# Interface substitutions in a minibinder against a Bacteroidales HU protein

This site asks a binder to accommodate two kinds of chemistry at once, because positively charged lysine and arginine side chains lie interspersed with hydrophobic ones along its strands, loops and helix. It belongs to an HU family DNA-binding protein from Bacteroidales.

Target sequence: MDRKTNELNMNKKELIRIVTQELNCPISQEKVSLVLDKAIEITHRTLDTGESVKWSGFGSLVIKEISPKTLYSPMLKKYIVSKGSRKIVFRESGKSKRSMSE

Starting design, a helical minibinder of 93 residues: SEEEKELEKFDLIYETLEEAADNFARFIRRKKGDGLSDKELEKEVDKIEDALFDGFVKDFYQANYEELAKLSPKEQEKLLRRAVRKSVRAYLQ

Here is the predicted structure of the unmutated complex.
């Protein structure tokens, strides 16, 4: 009932509450929170090594690295150096995408 | 700086290509099958993005930078996003 009221997104607190309710077992929200925090910690650590983290049936978290590049700018009529970047991206599973939304 | 503004345009181009990453992944699976690992698939997606980036900068930006420079920053962003998306659609046909 409460999660149907006009919220544009679900925050961590609400996710923990729902997970705890749906597990249908005697586990506290505090313990569910500790489990999720540890999962996030391990996910970050795994991604930092360059490995992907797969959520079977959902998708994968991967690190995307954009290397520094020397690029020619016709507007400036010279070469400029692009700094690289590193970010976490999510790739949905190609076959599980519709089963999630449907 | 003028270099920073130029680099922001290059970043915008690449970000717009990344919007299509799932489409590139499906395109690769259609051509190479489902046997690629996640890491192999991401490497192939990166290759497509890099190739389209290089081609877009060489072809579209080279031909249009003077007209682009006449526009406001907001209009430049809109035009670049539109042009990149067109290149993506042409590639995926």

Every structure and binding outcome here came from prediction, and none was measured. In each round, a script made two substitutions in the incumbent, the best design so far. Substituted positions always refer to the binder.

Round 1. The substitutions were F to S at position 10 and D to S at position 34. Binder F10, on helix 1, lay against target L71 and I80, while loop residue D34 had no stable partner. Predicted binding worsened sharply. The variant could not be placed reliably on the target. Removing an aromatic ring from a hydrophobic patch was a plausible cause, although the loop change was not tested separately.

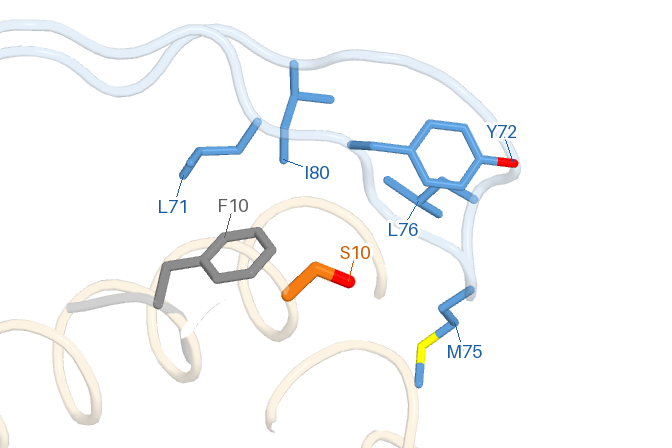
F to S at position 10, overlaid on the earlier pose near target L71 and I80, with the old side chain gray, the new orange and target residues blue. The close-ups each come from a single predicted structure, whose polar contacts are dashed; some don't hold up in repeat predictions, and the text doesn't count them.

Round 2. L to Y at position 7 was paired with D to Y at position 50. The leucine had rested on target I80 and S82, and the aspartate, on helix 2, had formed a salt bridge with target K69. With this pair, the modelled association seemed to deteriorate. No dependable pose emerged, so crowding at position 7 and loss of the charge pair remained only possible explanations.

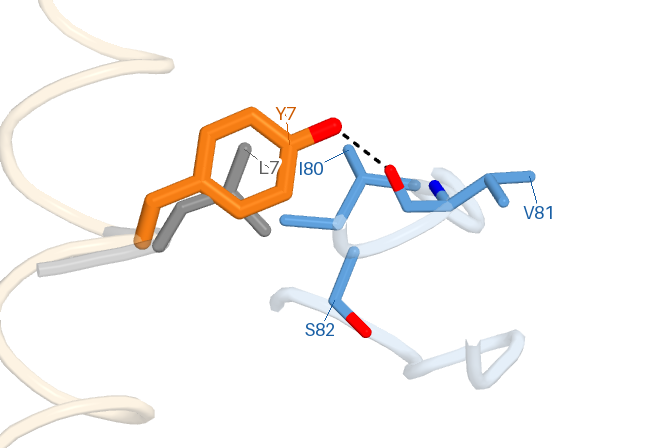
L to Y at position 7, with target I80, V81 and S82.

Round 3. Helix 1 received E to Y at position 3 and R to Y at position 26. The glutamate had touched target I80 and paired with target K78, while the arginine had no steady contact. The variant's predicted affinity probably stayed level with the incumbent's, and it was not adopted. Binder Y3 touched both residues and hydrogen-bonded to the backbone of target V81, perhaps offsetting the lost salt bridge. Binder Y26 found no partner.

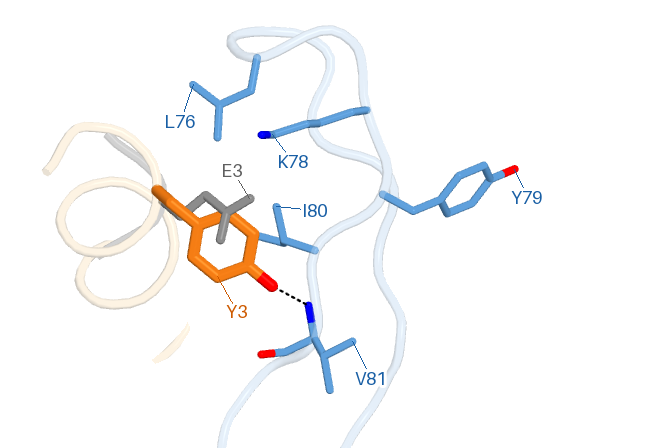
E to Y at position 3, with target K78, I80 and V81.

Round 4. E to V at position 6 accompanied E to W at position 49. Binder E6 had hydrogen-bonded to target S73 and touched L76 and I80, while binder E49 had paired with target K64. The model suggested that the substitutions greatly hindered recognition of the target. It gave no reliable pose, but valine cannot supply that hydrogen bond and tryptophan cannot form a salt bridge, so either loss may have mattered.

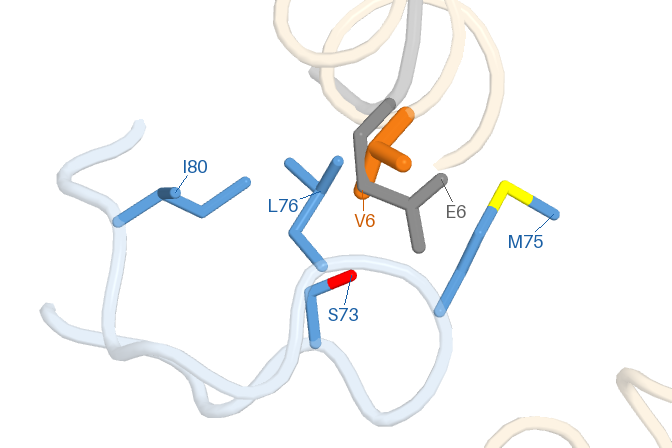
E to V at position 6, with target S73, L76 and I80.

Round 5. E to I at position 6 replaced the partner of target S73, and D to N at position 46 neutralized a helix 2 partner of target K64. The variant was predicted to engage the target far less strongly than the incumbent did. Its placement was uncertain. As in round 4, two carboxylates had been removed opposite a basic surface, which probably weakened the attraction.

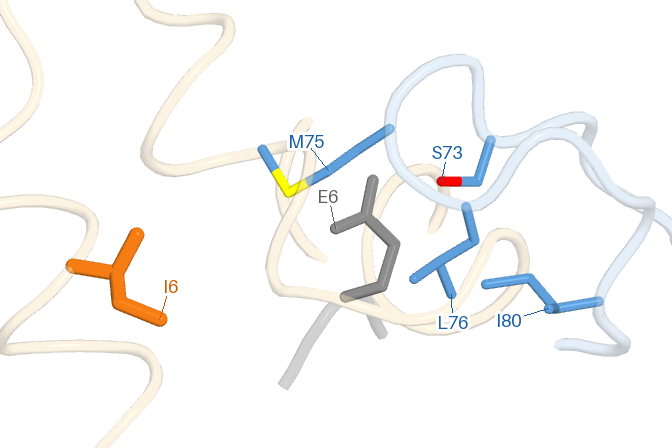
E to I at position 6, overlaid on the earlier pose near target S73, L76 and I80.

Round 6. The substitutions were L to G at position 7, which had contacted target I80 and S82, and D to V at position 54, which had only grazed target K69. Following these changes, computed binding was greatly reduced. No trustworthy complex was obtained. Glycine offers no side chain for packing and tends to destabilize helices, and both effects could have contributed.

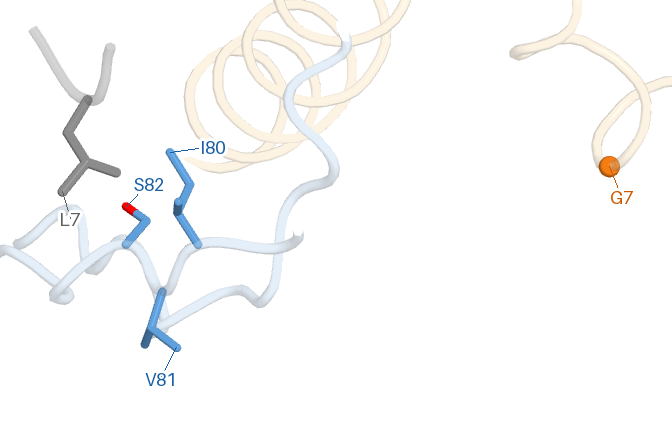
L to G at position 7, overlaid on the earlier pose near target I80 and S82.

Round 7. Helix 1 received E to D at position 18 and D to Y at position 22. The glutamate had lain against target K64 and paired with K87, while the aspartate had brushed target R91 and E92. Predicted binding improved greatly, and the variant became the incumbent. In a shifted pose, binder D18 formed salt bridges with target K64 and R91, and binder Y22 lay against that arginine. Binder E15 took over target K87 and binder F24 reached target M100, although some packing was lost elsewhere. The shorter acid and the ring may have suited target R91 jointly, but their contributions were not separated.

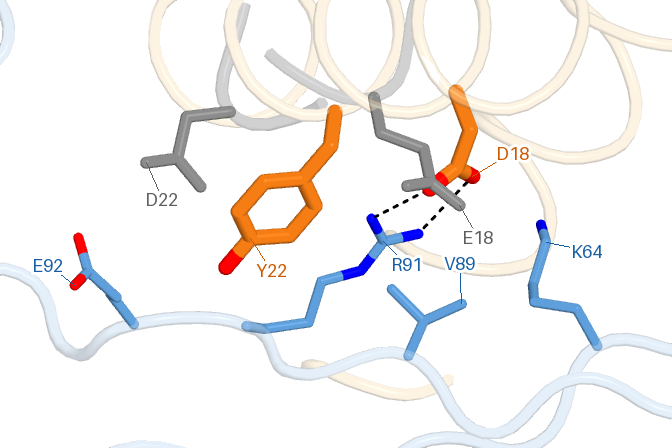
E to D at position 18 and D to Y at position 22 near target K64, R91 and E92, with the old binder overlaid on the new pose.

Round 8. N to L at position 23 was combined with Y to W at position 61. The asparagine had touched target M100, and the tyrosine, on helix 2, target P74. With these substitutions, the modelled association seemed to deteriorate. Binder L23 met target S96 instead. Binder W61 stayed on the proline, but its neighbour Q62 lost a hydrogen bond to the backbone of target Y72, suggesting that the larger ring might have disturbed the local fit.

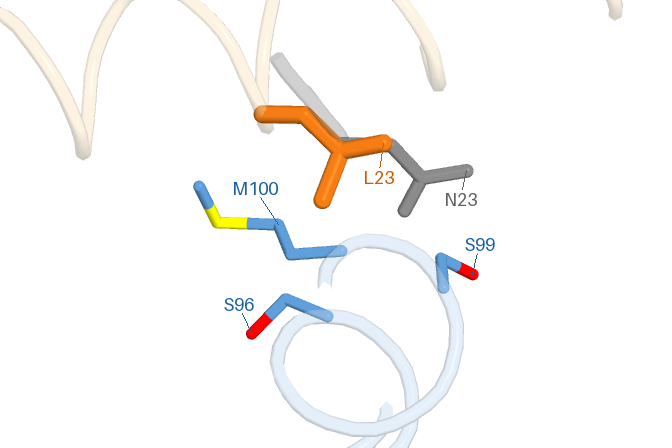
N to L at position 23, with target S96, S99 and M100.

Round 9. Helix 2 received K to R at position 47, which had no lasting contact, and Y to F at position 65, which had rested on target P74 and M75. The variant's predicted affinity probably stayed level, and the incumbent was retained. Binder R47 remained unengaged and F65 preserved the packing, so the tyrosine hydroxyl appeared dispensable on this nonpolar loop.

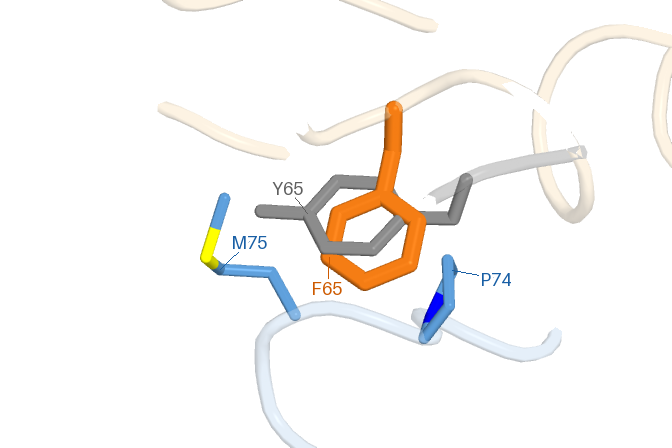
Y to F at position 65, with target P74 and M75.

Round 10. Y to D at position 22 replaced the ring on target R91, and E to Q at position 49 neutralized a partner of target K64. The model suggested that this pair severely hindered recognition. The pose shifted, with binder D22 close to the like charge of target E92 and binder Q49 only hydrogen-bonded to the lysine. Binder D18 exchanged its salt bridges to target K64 and R91 for K87. Repulsion and lost packing both offered plausible explanations.

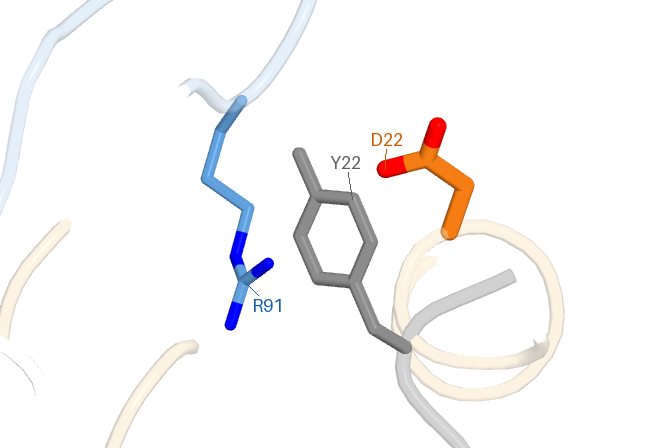
Y to D at position 22 near target R91, with the old binder overlaid on the new pose.

Round 11. Y to Q at position 61 accompanied R to H at position 89. The tyrosine had covered target P74, and the arginine, on helix 3, had hydrogen-bonded to the backbone of target E102. The variant was predicted to engage the target much less strongly than the incumbent did. No reliable pose was found. Aromatic rings pack well on proline, so the glutamine may have been costly, though the histidine could also have contributed.

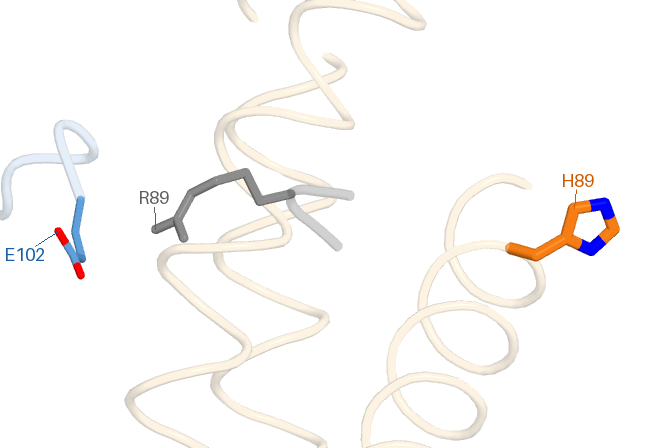
R to H at position 89, overlaid on the earlier pose near target E102.

Round 12. The substitutions were D to E at position 18, which had bridged target K64 and R91, and R to E at position 26, which had hydrogen-bonded to the backbone of target E92. Following them, computed binding was reduced. Binder E18 still paired with the arginine but merely lay against the lysine, and binder E26 only grazed target K97. The longer acid at position 18 seemed less able to serve both charges.

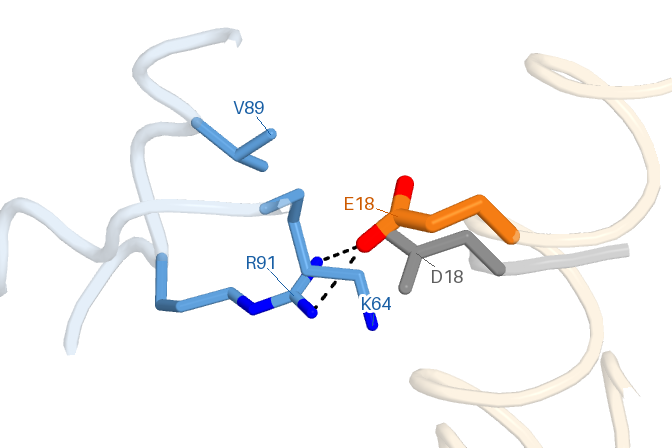
D to E at position 18, with target K64, V89 and R91.

Round 13. D to Q at position 18 and R to S at position 26 replaced the same partners of target K64, R91 and E92. Predicted binding worsened. Binder Q18 made only glancing contact with target K64, I66 and K87, and binder S26 had no steady partner. A neutral amide cannot form salt bridges, which probably explained part of the decline.

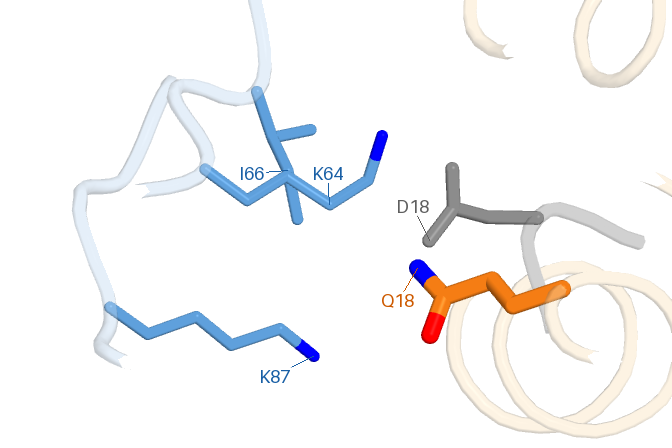
D to Q at position 18 near target K64, I66 and K87, with the old binder overlaid on the new pose.

Round 14. N to S at position 23, which had touched target M100, was paired with Y to W at position 61, which had touched target P74. The modelled association seemed to deteriorate markedly. The tryptophan stayed on the proline, but the serine made no stable contact, and binder R26 and D54 lost their bonds to target E92 and K69. Round 8 had shared the tryptophan, so the steeper decline suggested that serine was too small for position 23.

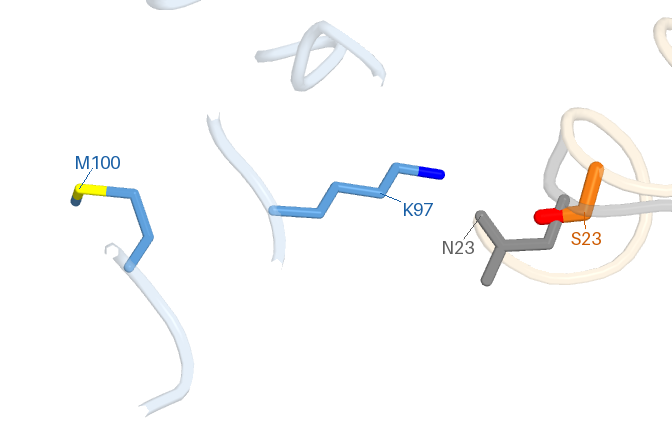
N to S at position 23, with target K97 and M100.

Round 15. Y to N at position 22 was combined with Y to F at position 65. The first ring had lain on target R91, the second on target P74 and M75. The variant's predicted affinity probably sank below the incumbent's. Binder F65 kept its contacts, whereas binder N22 scarcely reached target R91 and E92. Because the phenylalanine had been tolerated in round 9, losing the ring at position 22 was the likelier cause.

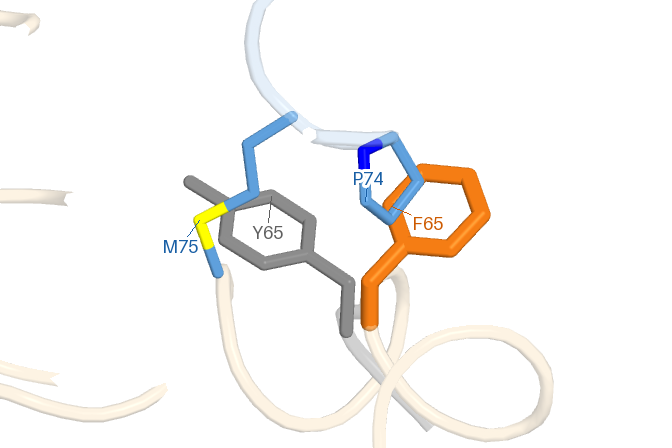
Y to F at position 65 near target P74 and M75, with the old binder overlaid on the new pose.

Round 16. Helix 1 received K to R at position 5, which had no stable partner, and R to D at position 26, which had bonded to the backbone of target E92. The model suggested that the pair enhanced recognition, and the variant became the incumbent. Binder R5 stayed unengaged, while binder D26 hydrogen-bonded to target S96 and binder N23 gained packing on target S96 and S99. A short hydrogen-bond acceptor may have suited this target helix, although neither substitution was tested alone.

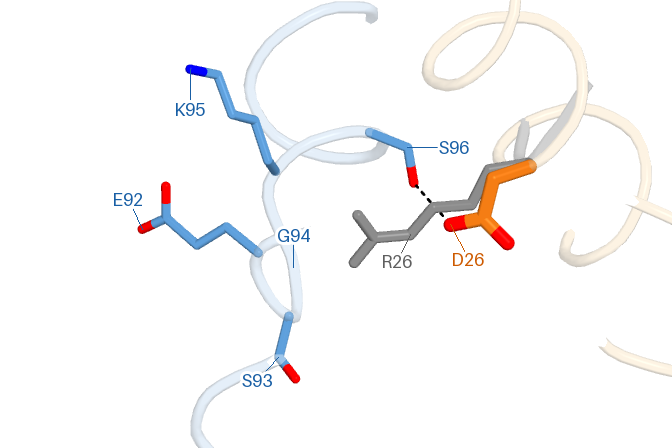
R to D at position 26, with target E92, K95 and S96.

Round 17. D to E at position 18 accompanied E to Q at position 49. Both old residues had paired with target K64, and the aspartate also with target R91. The variant was predicted to engage the target less strongly than the incumbent did. Binder E18 retained only the arginine, and binder Q49 hardly met the lysine. Weaker charge pairing around target K64 was the probable reason.

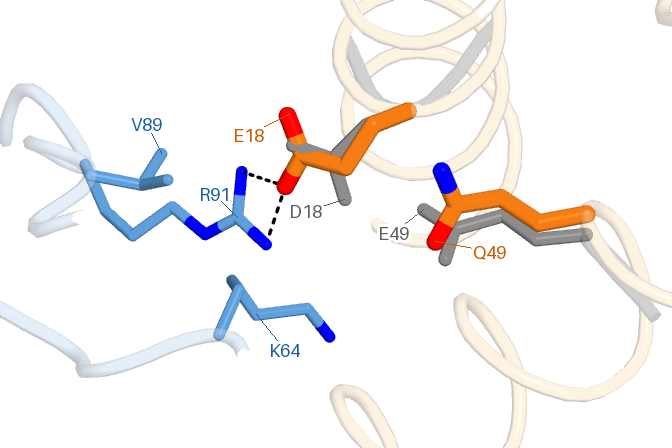
D to E at position 18 and E to Q at position 49, with target K64 and R91.

Round 18. The substitutions were E to Q at position 6 and Y to L at position 22. The glutamate had bonded to target S73 and touched M75 and I80, while the tyrosine had rested on target R91. Following these changes, computed binding was greatly reduced. Binder Q6 kept the hydrogen bond, trading target I80 for L76, and binder L22 still touched the arginine, although binder E19 lost its salt bridge to target K95. The local contacts did not explain so large a decline.

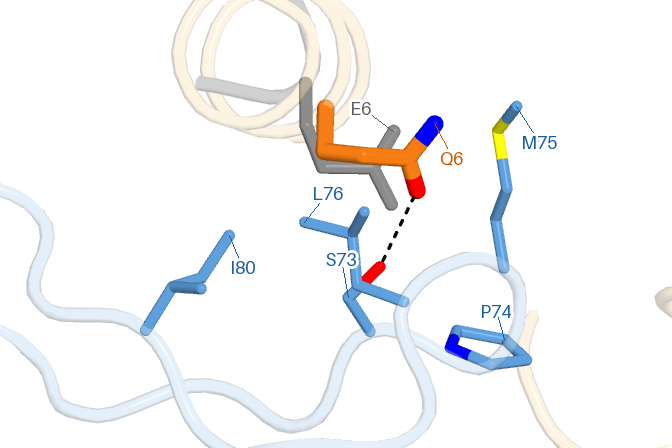
E to Q at position 6, with target S73, M75, L76 and I80.

The best design overall came from round 16 and was predicted to bind far better than the start. It carried K to R at position 5, E to D at position 18, D to Y at position 22 and R to D at position 26.

Final sequence: SEEERELEKFDLIYETLDEAAYNFADFIRRKKGDGLSDKELEKEVDKIEDALFDGFVKDFYQANYEELAKLSPKEQEKLLRRAVRKSVRAYLQ

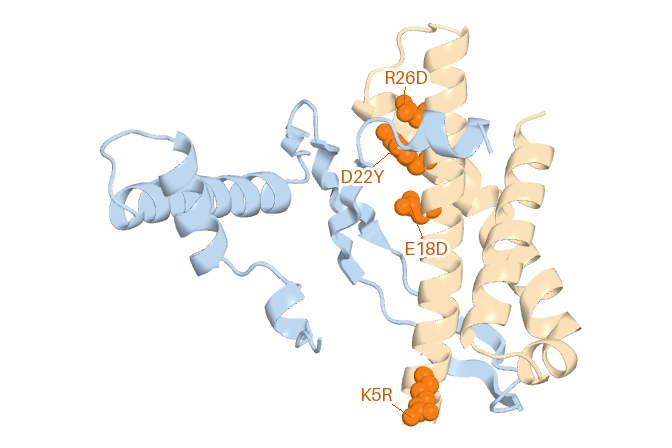
The final complex, with the target pale blue, the binder pale orange and side chains that differ from the start as orange spheres.

The predictions favored a binder that met the target's basic residues with well-placed acids and its hydrophobic patches with nonpolar side chains. On binder helix 1, this meant aspartate at position 18 between target K64 and R91, tyrosine at 22 against that arginine, and asparagine at 23 with aspartate at 26 beside target S96. It also meant retaining glutamate at 6 for target S73, and leucine at 7 and phenylalanine at 10 around target I80. On helix 2, the predictions favored acids at 46 and 49 facing target K64, tyrosine at 61 on target P74, and either tyrosine or phenylalanine at 65.

The predictions disfavored variants that neutralized the interface acids at 6, 18, 46, 49 or 50, lengthened the acid at 18, enlarged the ring at 61, shrank the side chains at 7 or 23, or removed the rings at 10, 22 or 61. Because the substitutions came in pairs, these preferences for single positions remained inferences.